User: The target is a DUF1508 domain-containing protein from Mycobacteriaceae: MRLKGAKHVDYAMKCNKWYKLRPGDYTFTTWVGDDQLTYRVVRQQDGWLLSRKVAGAGLLILGAPAKTLSEAQAVAEADAEVGL

The starting nanobody is: QVQLQESGGGLVAAGGSLRLSCAASGNSFLVSLMGWYRQAPGKERELVASIYNYGRTNYADSVKGRFTISRDNAKNTVYLAMASLKPEDTAVYYCAAKVIVIPGGGSPTAEIYTYWGQGTQVTVSS

Here is the predicted structure of the unmutated complex.
């Protein structure tokens, strides 16, 4: 059974690029040229930590933890847009 | 505000080498893309080389094989190793950085700003 009652609600609905992996843990994947960039925003004690993984380049922490989830997500989206 | 400090330009004979450096400094910021542009007298500014903070590079066709861009993320510094220099490489070389800034004041957005250095002259004599 795929869903009970209402239709399945996708975390990416309404142009949301981010997927909720679990409470306080979000991911967004995109492409810059041939490179696949995966962003992850994780709730920590001092805010929301943004990281980015690129195959062959490893994981990079993108700055200090952001105050809000939306701020961390905005930084990730801007970082991806710089690549375009 | 972000400041870009360039160094390494000068006069060099054809076939010679130079290494340009550019360090980004300032308050909390994420430097996503750094690179070098150049402008010769009477010509438009053109991209020479750029490098993302994860290492992907892009080069102008005219410099491929002769120039190498590299980056030290811990220092927010980019380097341009220029080899086999030609008189047509003579130009003012400008460091540029694309920087991601959260404006503050509760704004949920991030802004992309491009900052430019003052330029450093590279002159290649024949």
């Amino acid at each position: 059974m795929r869903l009970k009652g209402a239709k399945h609600v996708d975390y990416a609905m309404k142009c949301n690029k981010w997927y909720k992996l679990r409470p306080g843990d979000y991911t967004f994947t995109t492409w810059v040229g041939d490179d696949q960039l995966t962003y992850r925003v994780v709730r920590q004690q001092d805010g929301w930590l943004l990281s980015r993984k690129v195959a062959g380049a490893g994981l990079l922490i993108l700055g200090a933890p952001a105050k809000t989830l939306s701020e961390a997500q905005a930084v990730a989206e801007a970082d991806a847009e710089v690549g375009l | 505000q972000v400041q870009l400090q360039e160094s390494g330009g000068g006069l060099v004979a054809a076939g010679g080498s130079l290494r340009l450096s550019c360090a980004a400094s300032g308050n909390s910021f994420l430097v996503s893309l750094m690179g070098w542009y150049r402008q010769a007298p009477g010509k438009e500014r053109e991209l020479v080389a750029s490098i993302y903070n994860y290492g992907r590079t892009n080069y102008a066709d005219s410099v491929k094989g002769r120039f190498t861009i590299s980056r030290d993320n811990a220092k927010n510094t980019v380097y341009l190793a220029m080899a086999s220099l030609k008189p047509e490489d003579t130009a003012v070389y400008y460091c540029a950085a694309k920087v991601i800034v959260i404006p503050g004041g509760g704004s949920p957005t991030a802004e992309i700003y491009t900052y430019w250095g003052q330029g450093t002259q590279v002159t290649v004599s024949s």

Where do they meet?

Expert: With each chain numbered sequentially, the nanobody's CDR3 lies along the target's helix from Glu71 to Asp79. CDR2 reaches the target's Asp35, Leu37, Arg52 and Val54, and all three loops touch its Val82. The structures are model-generated, and every binding effect is predicted from them, not measured.

User: What about a first round with arginine in place of the nanobody's Asn53 and methionine in place of Ile112?

Expert: Asn53 hydrogen-bonds to target Arg52, and Ile112 rests on target Ala78, Glu81 and Val82. The pair is predicted to weaken binding greatly. No reliable pose emerges, possibly because two arginines repel.

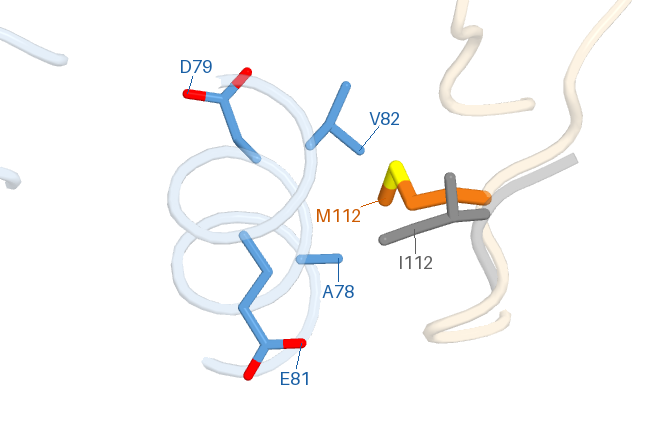
Methionine in place of Ile112 near target Ala78, Glu81 and Val82, with the old side chain gray, the new orange and the target blue. Only one of the repeated predictions is pictured each time, with dashes for its possible hydrogen bonds; the text follows the consensus of the predictions, so the two can differ.

User: Serine in place of Leu33, with arginine in place of Tyr54?

Expert: Leu33 touches target Val82, while Tyr54 hydrogen-bonds to target Asp35 and covers the Leu37, Arg52 and Val54 patch. Predicted binding weakens sharply. The pose is uncertain, but losing hydrophobic surface may be the cause.

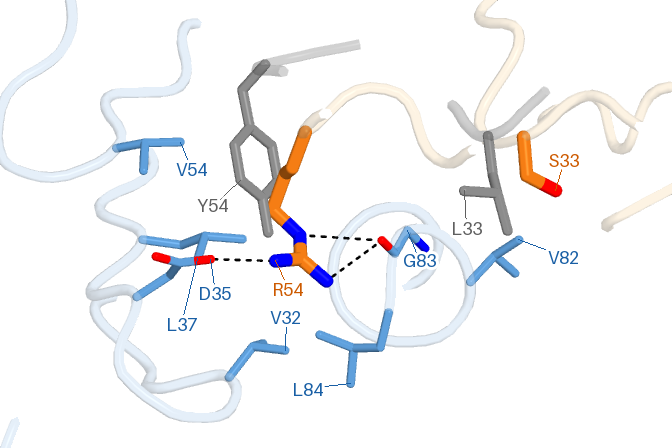
Arginine in place of Tyr54 and serine in place of Leu33, near target Asp35, Leu37 and Val82.

User: Isoleucine in place of Lys98, and lysine in place of Ile100?

Expert: Lys98 meets target Val82; Ile100 meets target Val75, Ala78 and Asp79. Much weaker binding is predicted, with no dependable pose. Burying lysine against a largely nonpolar helix face could be costly.

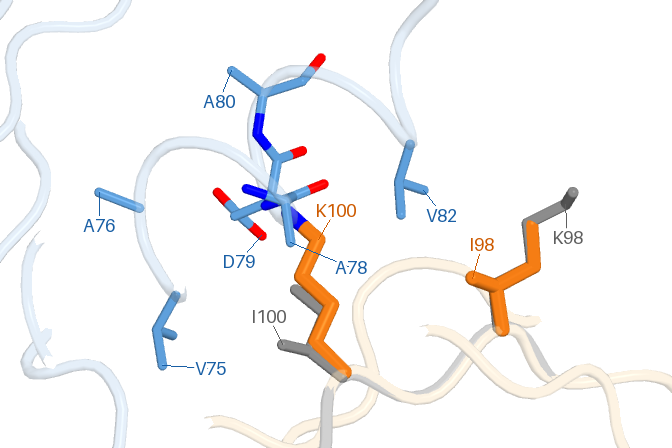
Lysine in place of Ile100 and isoleucine in place of Lys98, overlaid on the earlier pose near target Val75, Asp79 and Val82.

User: Tyrosine in place of Ser32, and aspartate in place of Asn53?

Expert: Ser32 hydrogen-bonds to target Asp79 and touches Val82; Asn53 bonds to target Arg52. These substitutions are predicted to weaken binding. The pose is unresolved, though tyrosine may be too bulky here.

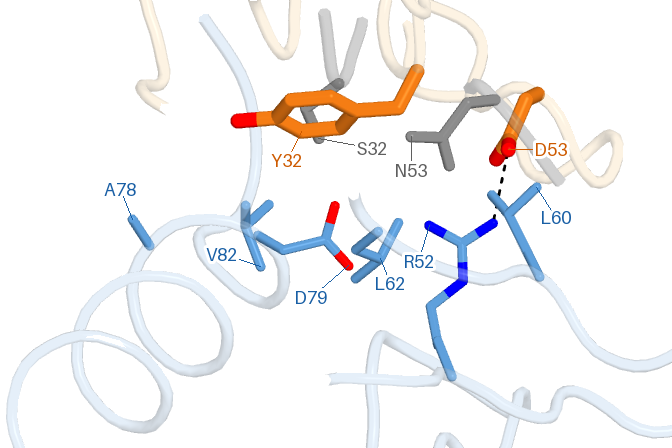
Tyrosine in place of Ser32 and aspartate in place of Asn53, near target Arg52, Asp79 and Val82.

User: Valine in place of Pro108, and tyrosine in place of Ala110?

Expert: Pro108 grazes target Ser70 and Ala74, and Ala110 sits against that alanine. Binding is predicted to weaken. No trustworthy pose results, but a large ring might crowd the helix.

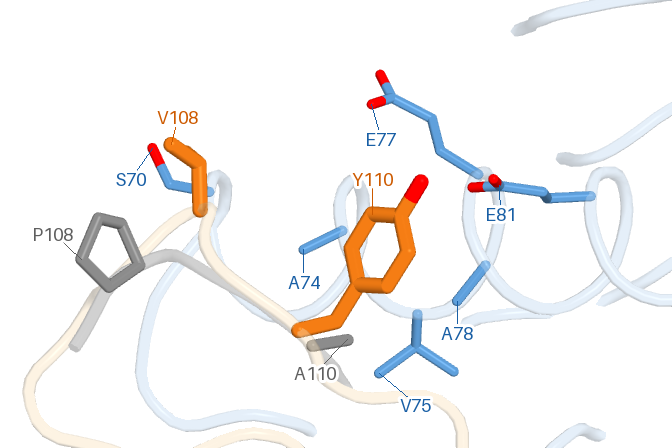
Tyrosine in place of Ala110 and valine in place of Pro108, overlaid on the earlier pose near target Ser70 and Ala74.

User: Isoleucine in place of Asn53, and leucine in place of Ala110?

Expert: The originals contact target Arg52 and Ala74, respectively. The prediction is far weaker binding, without a settled pose. A lost hydrogen bond or crowding could each contribute.

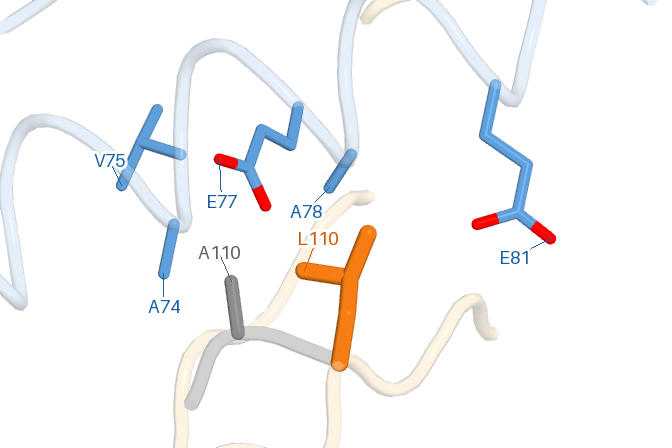
Leucine in place of Ala110, overlaid on the earlier pose near target Ala74 and Ala78.

User: Leucine in place of Asn53, and valine in place of Ile112?

Expert: Asn53 bonds to target Arg52, and Ile112 spans target Ala78, Glu81 and Val82. This round is predicted to weaken binding substantially. The pose is unclear, but leucine cannot hydrogen-bond through its side chain, which may matter.

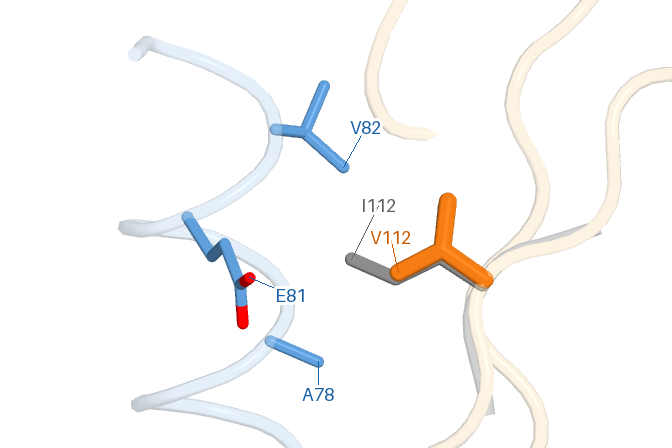
Valine in place of Ile112, overlaid on the earlier pose near target Ala78, Glu81 and Val82.

User: Phenylalanine in place of Tyr54, and asparagine in place of Pro108?

Expert: Tyr54 bonds to target Asp35 over the Leu37 patch, while Pro108 brushes the helix. Predicted binding is essentially unchanged. Phenylalanine loses the bond, keeps the packing and adds target Val32; asparagine meets target Ser70. The ring seems to matter more than the hydroxyl.

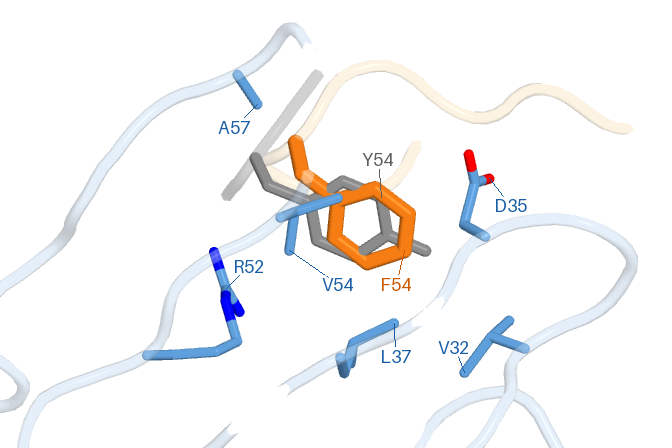
Phenylalanine in place of Tyr54, near target Val32, Asp35, Leu37, Arg52 and Val54.

User: Serine in place of Asn53, and arginine in place of Tyr54?

Expert: Both originals touch target Arg52, and Tyr54 also covers the surrounding strands. Weaker binding is predicted. No convincing pose forms; perhaps the missing ring and added positive charge are responsible.

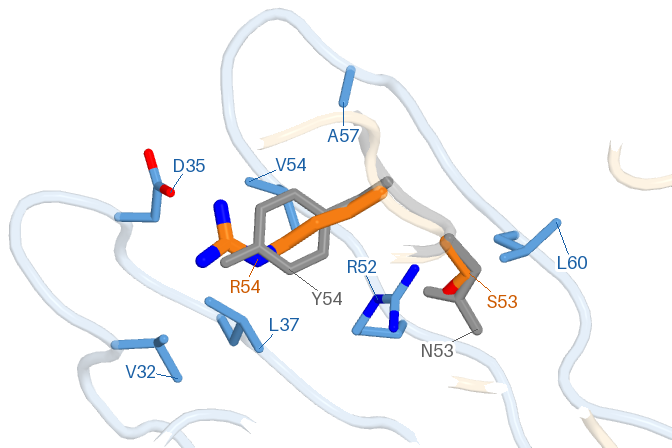
Arginine in place of Tyr54 and serine in place of Asn53, overlaid on the earlier pose near target Asp35, Leu37 and Arg52.

User: Tyrosine in place of Arg56, and lysine in place of Pro108?

Expert: Arg56 forms a salt bridge with target Asp35, while Pro108 skims target Ser70 and Ala74. The pair is predicted to weaken binding. Its pose is doubtful, but losing the charge pair is a plausible cause.

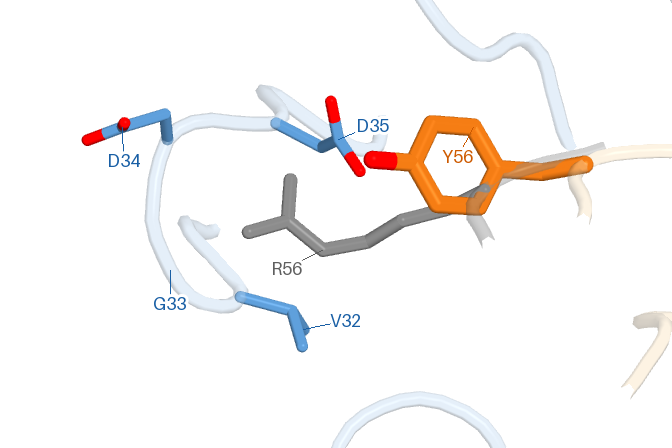
Tyrosine in place of Arg56, near target Val32, Asp34 and Asp35.

User: Serine in place of Tyr52, and valine in place of Ile100?

Expert: Tyr52 touches target Val32, Val82 and Gly83, bonding to the glycine's backbone; Ile100 lies on the helix. Predicted binding holds about steady. Serine makes no lasting contact, valine loses target Asp79, and Tyr54 loses its hydrogen bond. A new bond from Arg56 to target Val32's backbone may compensate. The starting nanobody remains the best design so far.

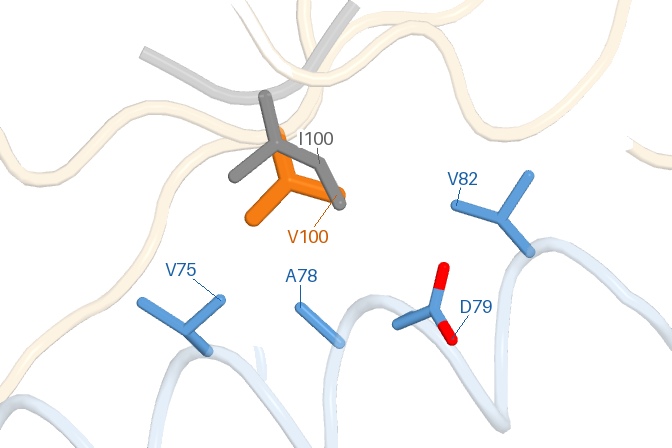
Valine in place of Ile100, with the old binder overlaid on the new pose, near target Val75, Ala78 and Asp79.

User: Isoleucine in place of Leu30, and arginine in place of Tyr52?

Expert: Leu30 touches target Leu62, and Tyr52 touches target Val32, Val82 and Gly83. Together these substitutions are predicted to strengthen binding, and both carry forward. Isoleucine adds target Gly63, while arginine packs against target Val82 and bonds to its backbone. The nanobody's Leu33 and Leu47 now reach target Leu84, so extra hydrophobic burial may help.

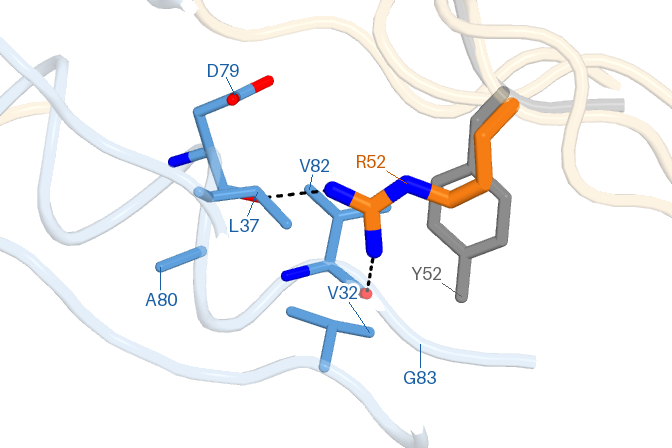
Arginine in place of Tyr52, near target Asp79, Val82 and Gly83.

User: Aspartate in place of Asn53, and arginine in place of Pro103?

Expert: Asn53 bonds to target Arg52; Pro103 has no stable contact. Binding is predicted to strengthen greatly, making this the best design so far. Asp53 forms a salt bridge with target Arg52, and the nanobody's own Arg52 forms one with target Asp79. Arg56 also gains a backbone bond to target Val32. These gains probably outweigh Asp53's closeness to the like-charged Asp79 and some lost contacts, including Ser32's hydrogen bond. Arg103 makes no steady contact, so its share is unclear. Aspartate's earlier setback came with Tyr32 and Tyr52, suggesting that its neighbors matter.

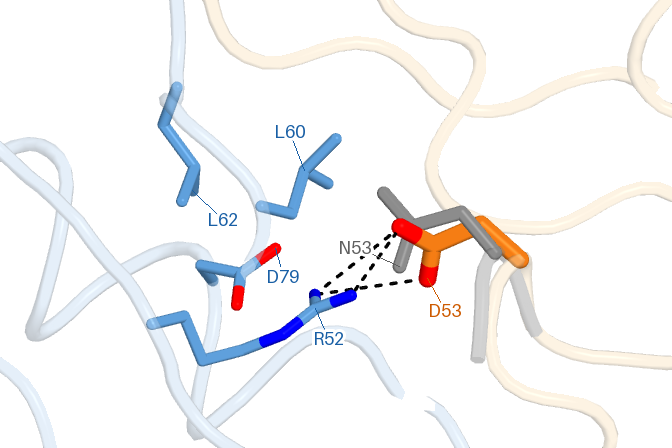
Aspartate in place of Asn53, near target Arg52 and Asp79.

User: Isoleucine in place of Tyr54, and asparagine in place of Arg56?

Expert: Tyr54 covers target Asp35, Leu37 and Val54, while Arg56 holds target Asp35 and Val32. Against the best design so far, predicted binding weakens severely. No firm pose remains, perhaps because ring and salt bridge disappear together.

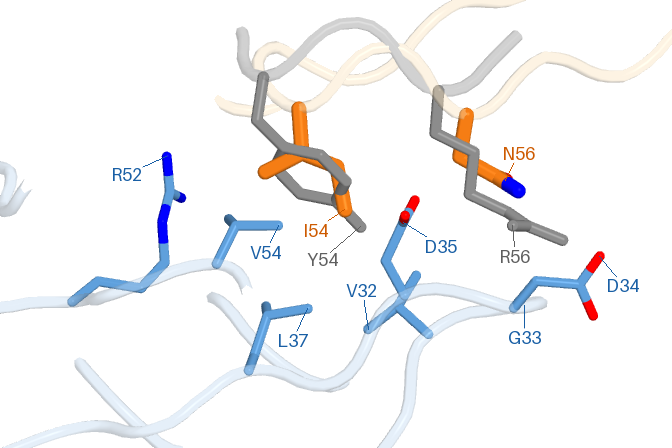
Isoleucine in place of Tyr54 and asparagine in place of Arg56, near target Val32, Asp35 and Leu37.

User: Asparagine in place of Ser32, and methionine in place of Arg56?

Expert: Ser32 touches target Val82, and Arg56 bonds to target Asp35 and Val32. A large weakening is predicted. Asparagine gains a hydrogen bond to target Asp79, but methionine merely touches Val32. Losing arginine's polar bonds likely dominates.

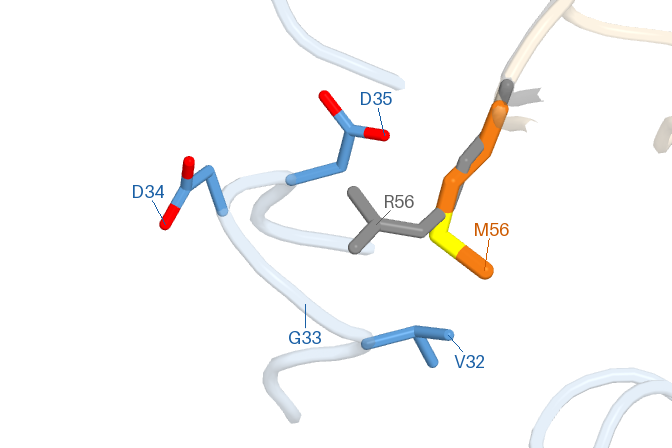
Methionine in place of Arg56, near target Val32 and Asp35.

User: Isoleucine in place of Leu33, and valine in place of Ile112?

Expert: Both originals now touch target Val82. The round is predicted to strengthen binding, so both substitutions stay. Val112 only grazes target Ala78, but Ile33 spans target Val82, Gly83 and Leu84. The nanobody's Tyr37, Ser50 and Ala96 also close around Leu84, and burying that terminal leucine probably explains the gain.

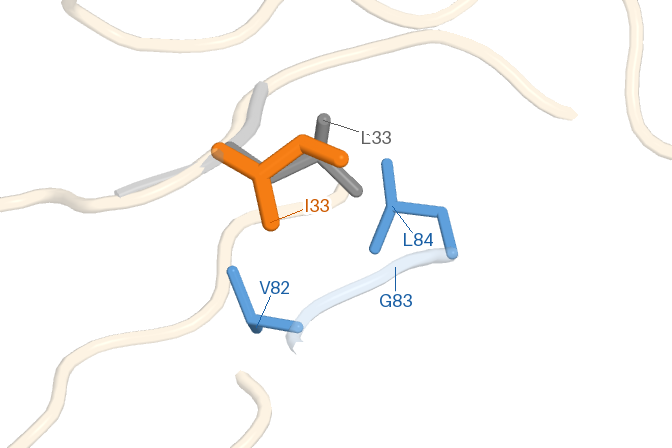
Isoleucine in place of Leu33, near target Val82, Gly83 and Leu84.

User: Tryptophan in place of Tyr54, and histidine in place of Gly105?

Expert: Tyr54 covers target Asp35, Leu37, Arg52 and Val54; Gly105 brushes target Lys67 and Glu71. Little change in binding is predicted, so neither is kept. Tryptophan adds target Val32 and a bond to Asp35, while histidine stays peripheral. The patch apparently accepts various aromatic rings.

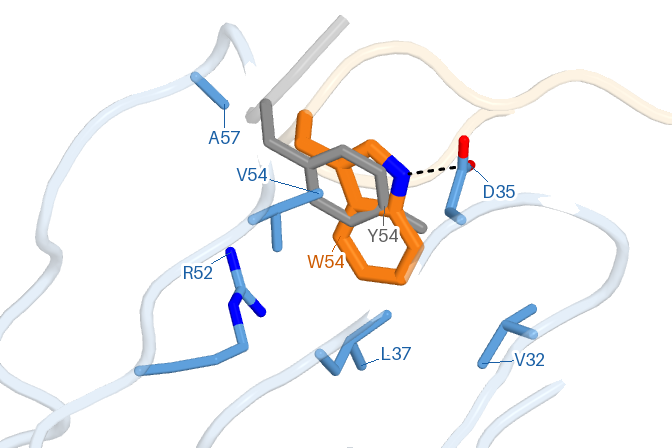
Tryptophan in place of Tyr54, near target Val32, Asp35, Leu37, Arg52 and Val54.

User: Valine in place of Ser50, and arginine in place of Tyr54?

Expert: Ser50 touches target Leu84, and Tyr54 covers the Leu37 patch. This is predicted to weaken binding greatly, leaving no credible pose. Every variant with Arg54 loses ground, which implicates it, although it never appears alone.

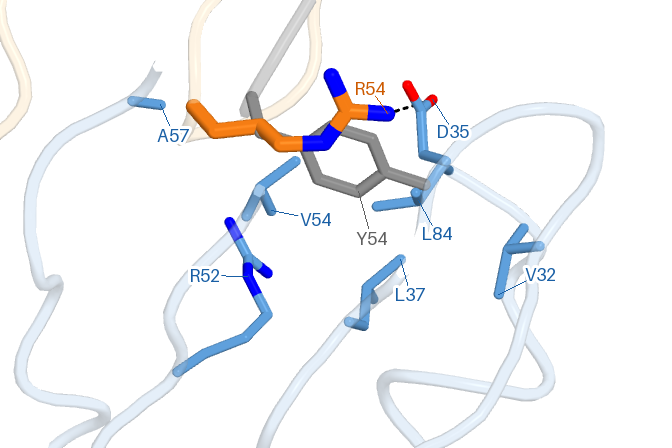
Arginine in place of Tyr54, near target Asp35, Leu37, Arg52 and Val54.

User: Isoleucine in place of Arg56, and phenylalanine in place of Ile100?

Expert: Arg56 holds target Asp35 and Val32; Ile100 touches target Ala78, Asp79 and Val82. Predicted binding weakens. The pose shifts: isoleucine only packs against Asp35, phenylalanine trades Val82 for Val75, and Tyr37 and Ala96 release target Leu84. New CDR3 contacts apparently cannot offset that and the lost salt bridge.

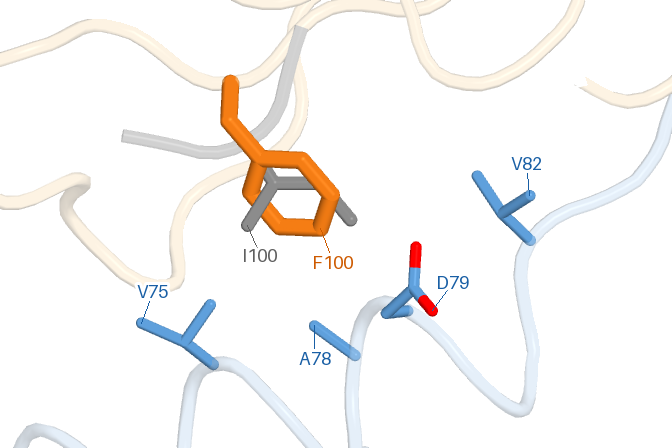
Phenylalanine in place of Ile100, near target Val75, Ala78, Asp79 and Val82.

User: Which design is best overall?

Expert: The one carrying Ile30, Ile33, Arg52, Asp53, Arg103 and Val112, with a confidently modelled interface and much stronger predicted binding than the start: QVQLQESGGGLVAAGGSLRLSCAASGNSFIVSIMGWYRQAPGKERELVASIRDYGRTNYADSVKGRFTISRDNAKNTVYLAMASLKPEDTAVYYCAAKVIVIRGGGSPTAEVYTYWGQGTQVTVSS

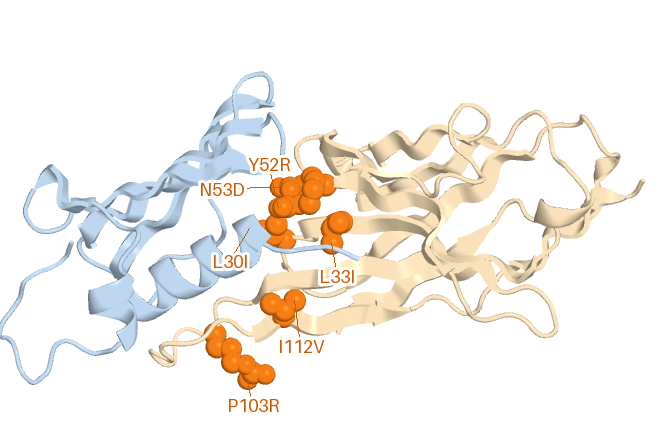
The final complex, target pale blue and binder pale orange, with side chains that differ from the start as orange spheres.

User: What does this target want from a binder?

Expert: The predictions favor complementary charges: the binder's Arg52 facing target Asp79, Asp53 facing target Arg52, and Arg56 facing target Asp35. They favor an aromatic ring at binder position 54, Ile33 and its neighbors enclosing target Val82 and Leu84, and modest aliphatic side chains at 100, 102 and 110 along the helix. With the caveat that every substitution comes paired, they disfavor replacing Arg56, arginine or isoleucine at 54, hydrophobic or positive residues at 53, lysine at 100, and bulk at 110.